# An antibody Fv against a core-binding domain from Neolewinella aurantiaca

A glutamate on a loop of the target formed a hub of hydrogen bonds at one end of this binding site, where both CDR-H1 and CDR-H2 of the starting antibody reached it. The target was the core-binding (CB) domain-containing protein of Neolewinella aurantiaca, possibly just one domain of it. Every structure and binding outcome described here was computed, and none was measured.

Target sequence: MAHHPDCQPDIDRFVAHLRVAGMTSSTIINYARSLRDLMEYHHAEADAITARDILAFLAEREKSIGKSTLNTLCYALKYFYGKVLGDPDRIAVDFEDQLRNFSSRQANQFQPQTAR

Starting Fv: VH: DVQLQESGPSLVKPSQTLSLTCSVTGDSITYGSWSWIRKFPGNRLEYMGYVGSYGVTYYNPSLKSRISITRDTSKNQYYLDLNSVTTEDTATYYCANFNLSYWGQGTLVTVSA VL: DIVLTQSPATLSVTPGNSVSLSCRASQSVLKELHWYQQKSHESPRLLIKYASRRASGIPSRFRGRGRGTRFRLSINSVETEDFGMYFCQQSYDRPFTFGGGTKLEIK

Backbone model:
Amino acid sequence: MAHHPDCQPDIDRFVAHLRVAGMTSSTIINYARSLRDLMEYHHAEADAITARDILAFLAEREKSIGKSTLNTLCYALKYFYGKVLGDPDRIAVDFEDQLRNFSSRQANQFQPQTAR
Amino acid sequence: DVQLQESGPSLVKPSQTLSLTCSVTGDSITYGSWSWIRKFPGNRLEYMGYVGSYGVTYYNPSLKSRISITRDTSKNQYYLDLNSVTTEDTATYYCANFNLSYWGQGTLVTVSA
Amino acid sequence: DIVLTQSPATLSVTPGNSVSLSCRASQSVLKELHWYQQKSHESPRLLIKYASRRASGIPSRFRGRGRGTRFRLSINSVETEDFGMYFCQQSYDRPFTFGGGTKLEIK
């Protein structure tokens, strides 16, 4: 089950929370996989993963998955950090726009601009 | 409920190794990442690094060849070793959890001949 | 490294008045900007996390706002216990960095 012994507590907590919230089995499986993939990508526990780390992961996944799947991945991570870890501001409501700007900067190698 | 406490020498000679211990109570250090921060005279704070789950460490590049952060989960302690110190390493040293919501009381370490 | 520039360096205020402290980042840190208070001979105390969320036990007179590169900490109706140093800190990119601080002192 666990790819790393120390990652499994975060996964177990997420699954338990999703079950209490009444999510379907397919949602629970997909959401848990989303968190596991993030943690494996960075070799880090969820609490040590920063917003920049999450954007980097999503920008890489964006290269190989469709927009609908990417949106589901973003929502799963937003749910975890907001509802399970109690850090709703780590992934802000405008995170899709932040990802678009981050991905654009990666392609052009520019630093983020102040809001326009 | 979580408490952190630094311990170690308050005076270290130049070229020696500064070694500090952080003792943690009220939480297990087995999970999570645990940090060292220092404050120089003049109120400049520097994030030094962390040790986390999986044995993964991060060190500030300004210190990379001189710093080591380790842990002993059986004692619920983690450690800072800073090699080859100079007077510029004189600072108050703090241990803290990763998100810096719990801090130790700090220990002043003076590096002088 | 992401440089955080705090202004003003010192802010003198009469208790009961309100103040606003500034922190500017050399590049976007999204909302990964946190505020700490440090009184003389004490450890830093987390006030505001993720730009705007008060830490547990922090009075509502402390309010944070901002995103990207511009952040502010407001203290409404400053109390005598509020005097001390205030630091911003970013956790967006390693190495994590602190601002140089703002000293809040009695006028």

Numbering runs sequentially along each chain. Binder residues are labelled VH or VL, and unlabelled residues belong to the target.

At the start, VH covered that glutamate, E45, along with D47, A48 and the N-terminal segment around P9. VL lay across T50 through D53 and an acidic loop containing D87 and D89. Each mutant was made from the parent, meaning the best design so far, and compared with it.

## VH S33W and VL Y50F

VH S33 made a backbone hydrogen bond to E45, while VL Y50 rested against D87 and D89 and hydrogen-bonded to R90. Mutating both was predicted to destabilize the complex severely, and the parent was kept.

No reliable binding pose emerged. Tryptophan may have crowded the E45 loop, or phenylalanine may have lacked the polarity for a charged patch, but the paired mutations could not be judged separately.

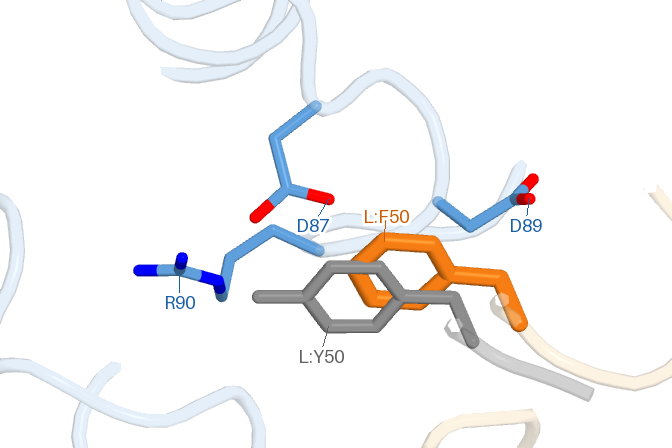
VL Y50F is shown near D87, D89 and R90, with the old side chain in gray, the new one in orange and target residues in blue. The close-ups each come from a single predicted structure, whose polar contacts are dashed; only those that persist from model to model count as bonds in the text.

## VL Q27I and VL S52L

Neither VL Q27 in CDR-L1 nor VL S52 in CDR-L2 touched the target consistently. Predicted affinity was essentially unchanged by the two mutations, so the parent stayed.

The new side chains found no lasting contacts either. Extra hydrophobic surface presumably offered little with nothing to bury it against.

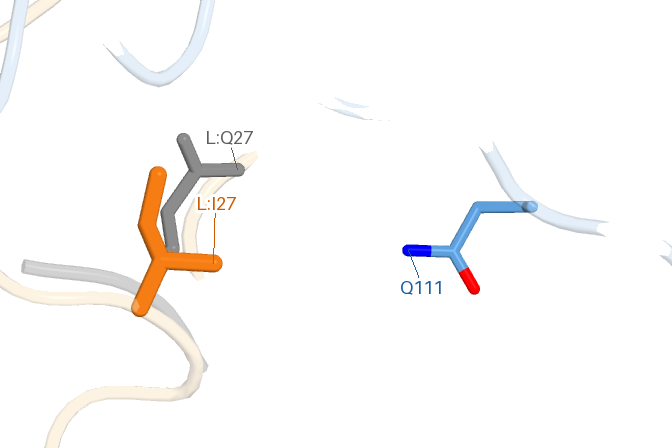
VL Q27I is shown with target residue Q111.

## VH Y54F

VH Y54 in CDR-H2 lay against D6, C7, H43 and A44, and hydrogen-bonded to the C7 backbone. Removing its hydroxyl increased predicted affinity, and this mutant became the parent.

Phenylalanine gave up the hydrogen bond, kept the same neighbors and also reached H4. In this pose, the fit of the ring apparently mattered more than the polar bond.

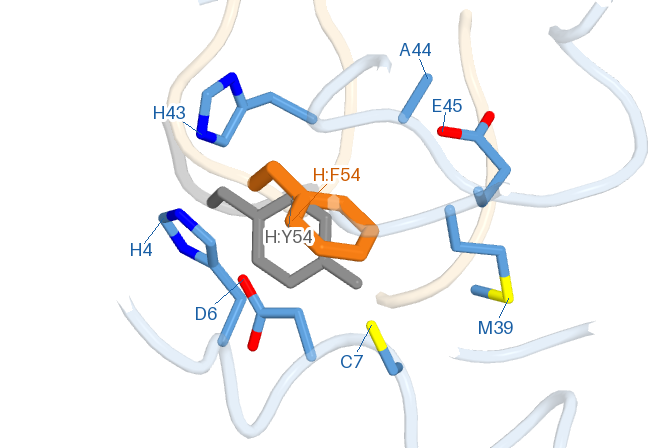
VH Y54F is shown among H4, D6, C7, M39, H43, A44 and E45.

## VH G32L and VL F96Y

VH G32 in CDR-H1 only grazed E45 in this parent, and VL F96 in CDR-L3 sat against T50. The double mutant showed a large decrease in predicted affinity and was discarded.

The Fv could no longer be placed with confidence. Leucine may have distorted a loop that relied on glycine, or the added hydroxyl may have fitted poorly near T50.

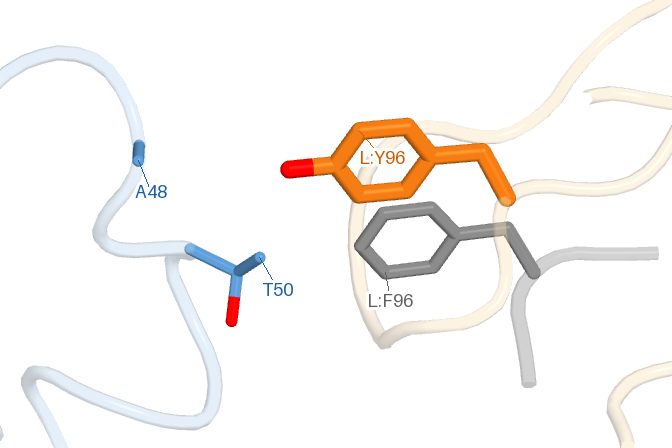
VL F96Y is shown beside A48 and T50.

## VH V56H

VH V56 in CDR-H2 leaned on H43. Histidine in its place was predicted to destabilize the complex greatly, leaving the parent unchanged.

The new ring made only marginal contact with H43, and in the other chain VL E32 lost its hydrogen bond to the A51 backbone. That distant loss suggested that the Fv had shifted, perhaps because a rigid ring could not settle where valine had.

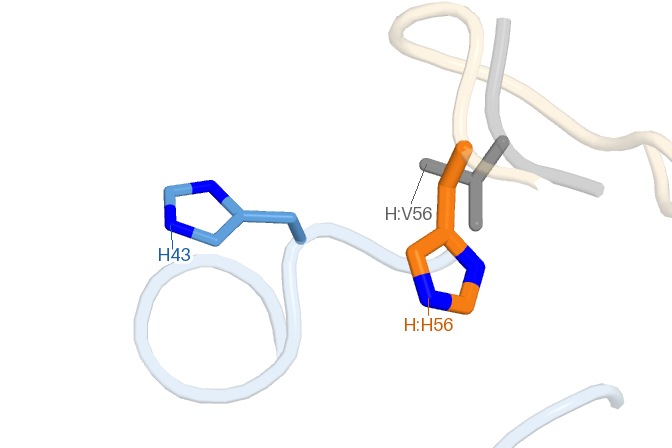
VH V56H is shown next to H43.

## VH Y31F

VH Y31 in CDR-H1 stacked against P9. With phenylalanine there, predicted affinity decreased sharply, and the mutation was dropped.

The mutant had no dependable pose. Because the tyrosine had shown no hydrogen bond to the target, its contacts did not explain the loss.

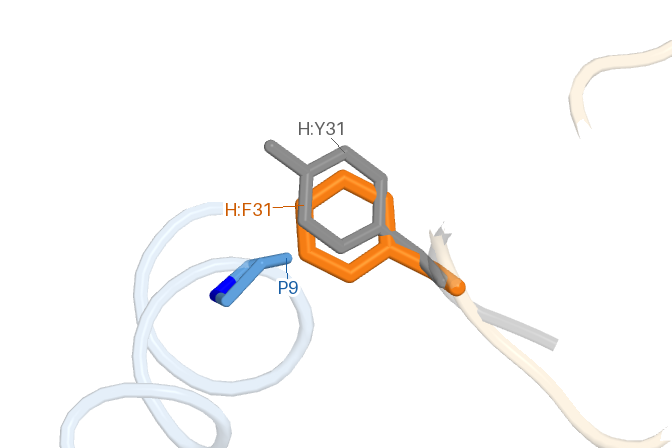
VH Y31F is shown near P9, with the mutant laid onto the parent's pose.

## VH F54Y and VL Y92S

VH F54 touched H4, D6, C7, H43 and A44, and VL Y92 in CDR-L3 lay along R52. Together, the mutations were predicted to destabilize the complex heavily, and neither was kept.

No convincing pose was found. Since VH F54Y simply restored the original residue, this mutant differed from the starting Fv only by VL Y92S. That pointed to the serine, which was probably too small to cover R52 as an aromatic ring had.

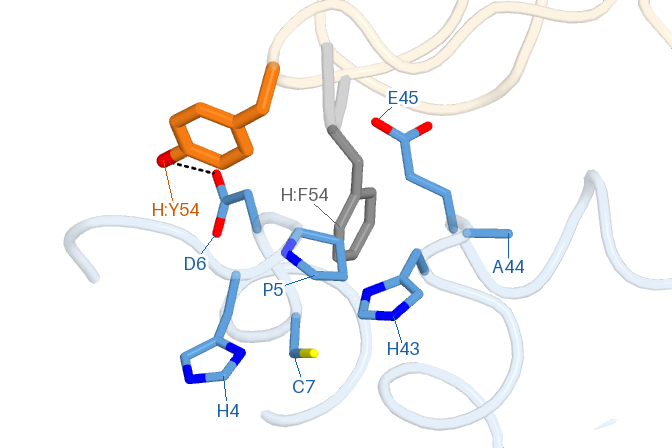
VH F54Y is shown with H4, P5, D6, C7, H43, A44 and E45.

## VL K31I

VL K31 in CDR-L1 rested on D89. Exchanging it for isoleucine caused a steep decrease in predicted affinity, so the lysine stayed.

The binding pose became uncertain. This parent may have depended on the lysine's contact with the acidic loop, although no salt bridge had been seen there.

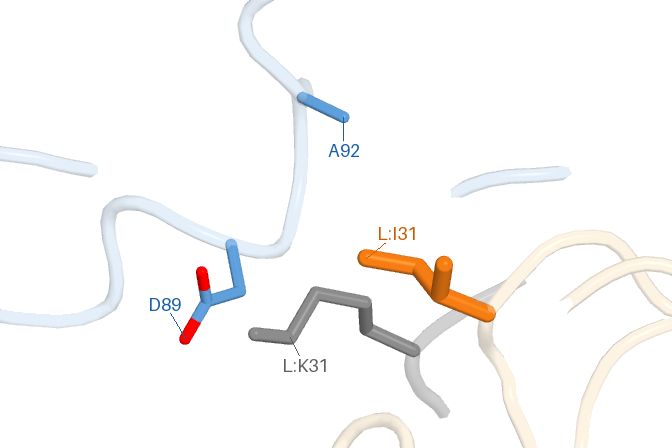
VL K31I is shown near D89 and A92.

## VH W34R, VH F54Y and VH N99K

VH W34 had no regular contact with the target, VH F54 occupied its site between the N-terminal segment and H43, and VH N99 in CDR-H3 just brushed D47. The triple mutant was predicted to stabilize the complex and became the parent.

The VH contacts rearranged. VH Y54 now lay against P9 and E45, with a backbone hydrogen bond to E45. VH S53 gained a backbone bond to that glutamate too, and VH Y50 met A48. Meanwhile, VH Y31 left P9 and VH S33 released E45.

VH K99 reached D87, plausibly helped by its positive charge, while VH R34 made no persistent contact. No single mutation could be credited, but tyrosine at VH 54 now served in a different site from the one where phenylalanine had been favored.

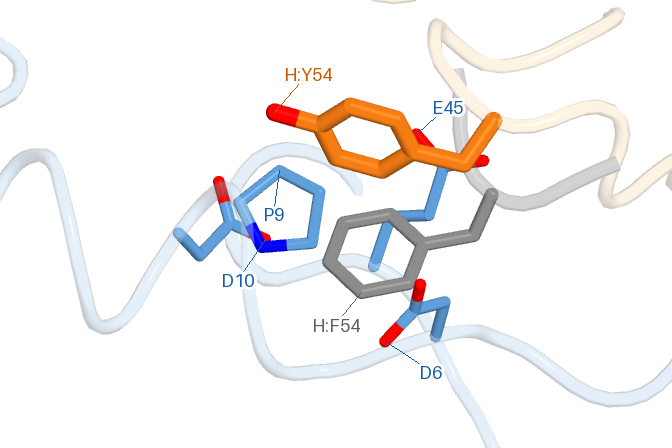
VH F54Y is shown with D6, P9, D10 and E45, with the previous binder laid onto the new pose.

## VH G52S, VL Y50H and VL R94L

VH G52 scarcely touched E45, and VL Y50 hydrogen-bonded to D87 while lying against D87 and D89. VL R94 in CDR-L3 formed a salt bridge with D53 and a hydrogen bond to the A48 backbone. Predicted affinity decreased when all three were mutated, and the parent was retained.

VH S52 settled against E45, VH S33 regained its bonds to that residue, and VL H50 preserved the tyrosine's contacts. VL L94, however, lost both polar interactions and touched T50, which VL F96 no longer did. VL E32 also came close to the like-charged D87. Losing the arginine was a plausible cost, though it was not tested alone.

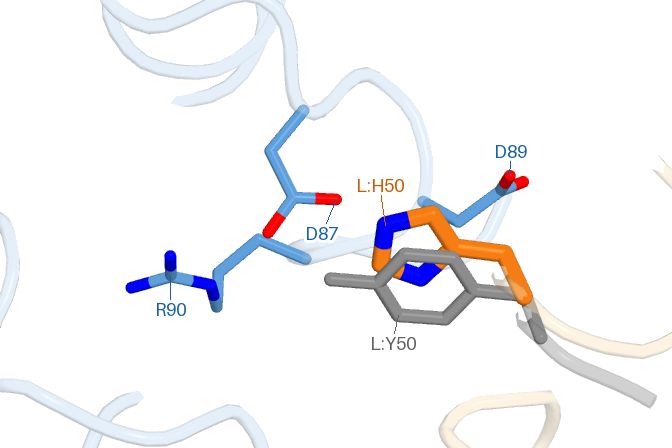
VL Y50H is shown beside D87, D89 and R90.

## VL K31I

In the current parent, VL K31 had no stable contact with the target. The mutation to isoleucine left predicted affinity about level and was not adopted.

Isoleucine only skimmed D89 and A92, while VH Y31 returned to P9 and VH S33 hydrogen-bonded to E45. The contrast with the earlier test suggested that the lysine was dispensable once it no longer engaged D89.

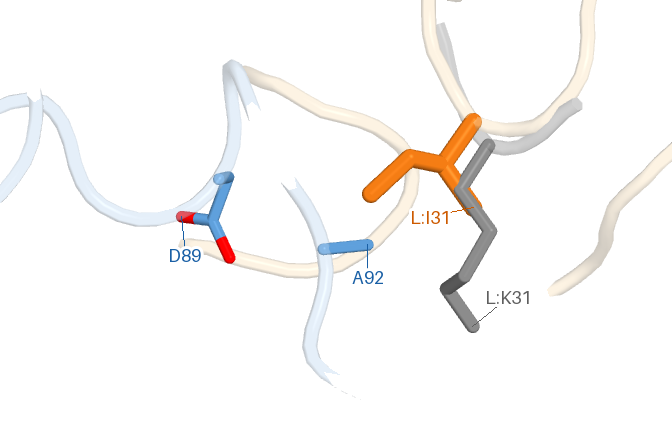
VL K31I is shown with D89 and A92.

## VL Y50H and VL R53K

Both positions in CDR-L2 faced the acidic loop. VL Y50 touched D87 and D89 and hydrogen-bonded to D87, and VL R53 formed a salt bridge with D89. The pair of mutations was predicted to stabilize the complex, and both were carried forward.

VL H50 lost contact with D87 but stayed against D89. VL K53 kept the salt bridge and also pressed against D89. The smaller side chains may have fitted more closely around this aspartate while preserving the charge pairing, though their separate contributions were unknown.

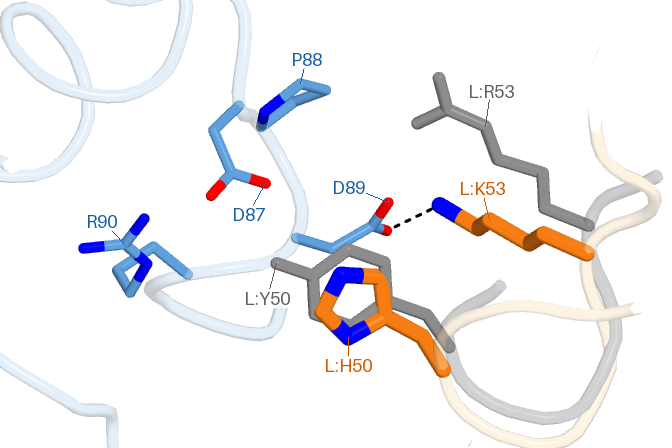
VL Y50H and VL R53K are shown with D87, P88, D89 and R90.

## VH V56R

VH V56 now touched P5 and E45 and made a backbone hydrogen bond to E45. Arginine made no appreciable difference to predicted affinity, so valine remained.

VH R56 kept the backbone bond, formed a salt bridge with D6, hydrogen-bonded to the H43 backbone and lay along H43, A44 and E45. VL H50 also gained a bond to D87. Arginine's flexibility, or the altered pose, may explain why it was tolerated when histidine had not been. The costs of ordering and desolvating it perhaps cancelled its new contacts.

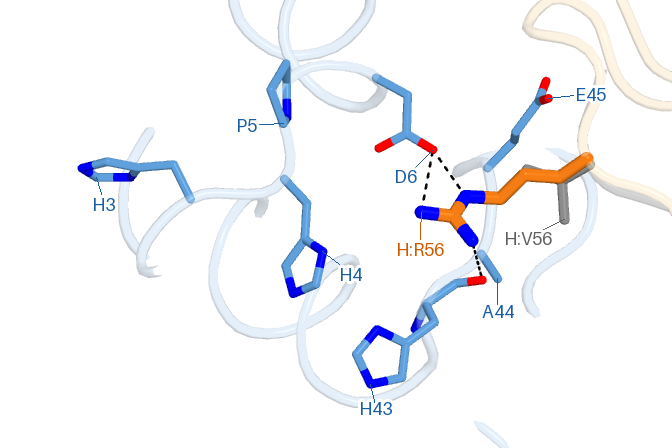
VH V56R is shown among H3, H4, P5, D6, H43, A44 and E45.

## VL K31I and VL E32F

VL K31 still lacked a consistent partner, and its neighbor VL E32 sat against A51. Predicted affinity increased with the two hydrophobic replacements, making this mutant the parent.

VL I31 rested on D89, and VL F32 spanned A51, D89 and R90. VL H50 gained a hydrogen bond to D89, while VL K53 lost its close packing there but kept its salt bridge. Phenylalanine probably helped by covering more surface and removing a negative charge near the acidic loop. Isoleucine alone had been neutral on an earlier parent, but the two may have cooperated here.

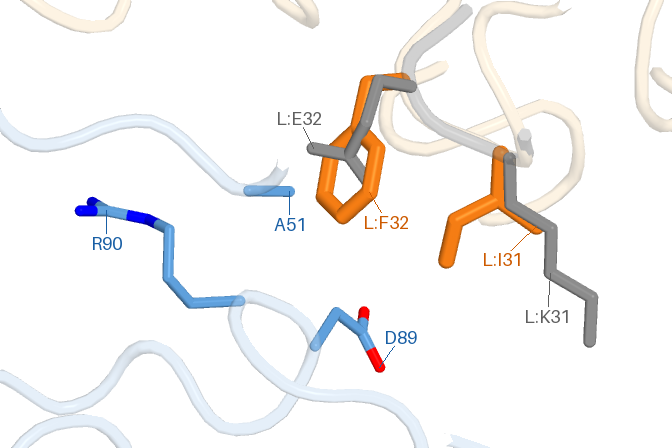
VL E32F and VL K31I are shown with A51, D89 and R90.

## VL H50Y, VL Y92F and VL F96L

VL H50 touched and hydrogen-bonded to D89. VL Y92 covered A51 and R52 and made a backbone hydrogen bond to T50, against which VL F96 rested. These mutations were predicted to destabilize the complex substantially, and the parent stood.

VL F92 kept the tyrosine's contacts, adding L55 and a backbone bond to R52. VL Y50 touched both aspartates but hydrogen-bonded to D87 instead. VL L96 lost T50, which VL R94 now touched. VL I31 and VL F32 both came away from D89, although VL K53 moved against it. The missing ring at T50 and the disturbed packing around D89 were both plausible causes.

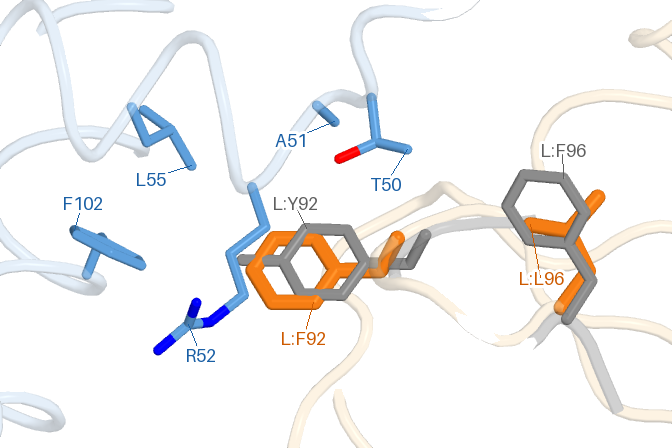
VL Y92F and VL F96L are shown with T50, A51, R52, L55 and F102.

## VH Y54R and VL L30D

VH Y54 lay against P9, D10 and E45, hydrogen-bonding to the side chain and backbone of D10 and, through its own backbone, to E45. VL L30 in CDR-L1 touched Q98. Introducing the two charges decreased predicted affinity, and the mutant was set aside.

VH R54 retained P9 and the backbone bond to E45, and formed salt bridges with D10 and E45 in place of the tyrosine's hydrogen bonds to D10. VL D30 stayed on Q98 and hydrogen-bonded to it. The new polar interactions may not have repaid the loss of aromatic and aliphatic surface, and either mutation could have been responsible.

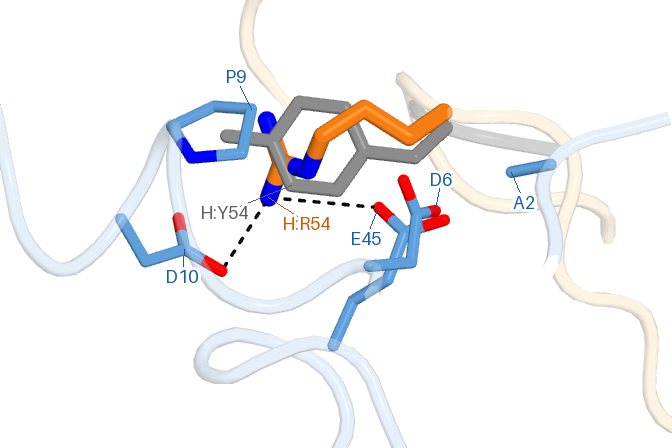
VH Y54R is shown with A2, D6, P9, D10 and E45.

## The final design

The best design overall was the mutant that introduced VL K31I and VL E32F. It also carried VH W34R, VH N99K, VL Y50H and VL R53K, with VH 54 back at its original tyrosine. Its predicted affinity was far higher than that of the starting Fv, and its interface was modelled with confidence.

Final Fv: VH: DVQLQESGPSLVKPSQTLSLTCSVTGDSITYGSRSWIRKFPGNRLEYMGYVGSYGVTYYNPSLKSRISITRDTSKNQYYLDLNSVTTEDTATYYCANFKLSYWGQGTLVTVSA VL: DIVLTQSPATLSVTPGNSVSLSCRASQSVLIFLHWYQQKSHESPRLLIKHASKRASGIPSRFRGRGRGTRFRLSINSVETEDFGMYFCQQSYDRPFTFGGGTKLEIK

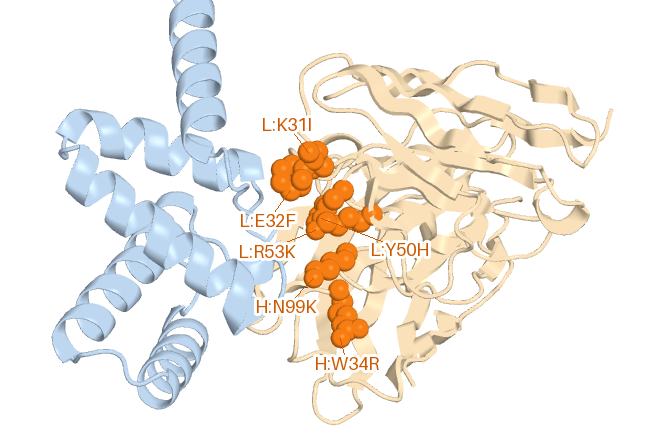
The final complex is shown with the target in pale blue, the binder in pale orange and side chains that differ from the start as orange spheres.

## What this target wants from a binder

On the VH side, the predictions favored holding E45 with the backbone of VH 53 through 56 and the hydroxyl of VH S53. In the final pose, tyrosine at VH 54 covered P9 and bonded to D10, VH S33 bonded to D47, and the rings of VH Y50 and VH F98 lay on A48. VH R34 and VH K99 arrived with the rearrangement but had no clear contacts in the final interface.

On the VL side, the predictions favored surrounding D89 with isoleucine at VL 31, phenylalanine at VL 32, histidine at VL 50 and lysine at VL 53. They also favored keeping aromatic rings at VL 92 and VL 96, over R52 and T50, and leucine at VL 30 against Q98. Salt bridges joined VL D93 to R52, VL R94 to D53 and VL R67 to D94.

The clearest things to avoid were VH Y31F and VH V56H, each tested alone in the earlier pose. Bulky residues at VH 32 and VH 33, smaller ones at VL 92 and VL 96, and loss of VL R94 all appeared in combinations with lower predicted affinity. Extra salt bridges from CDR-H2 brought no predicted gain, and the value of a side chain at VH 54 or VL 31 depended on the pose around it.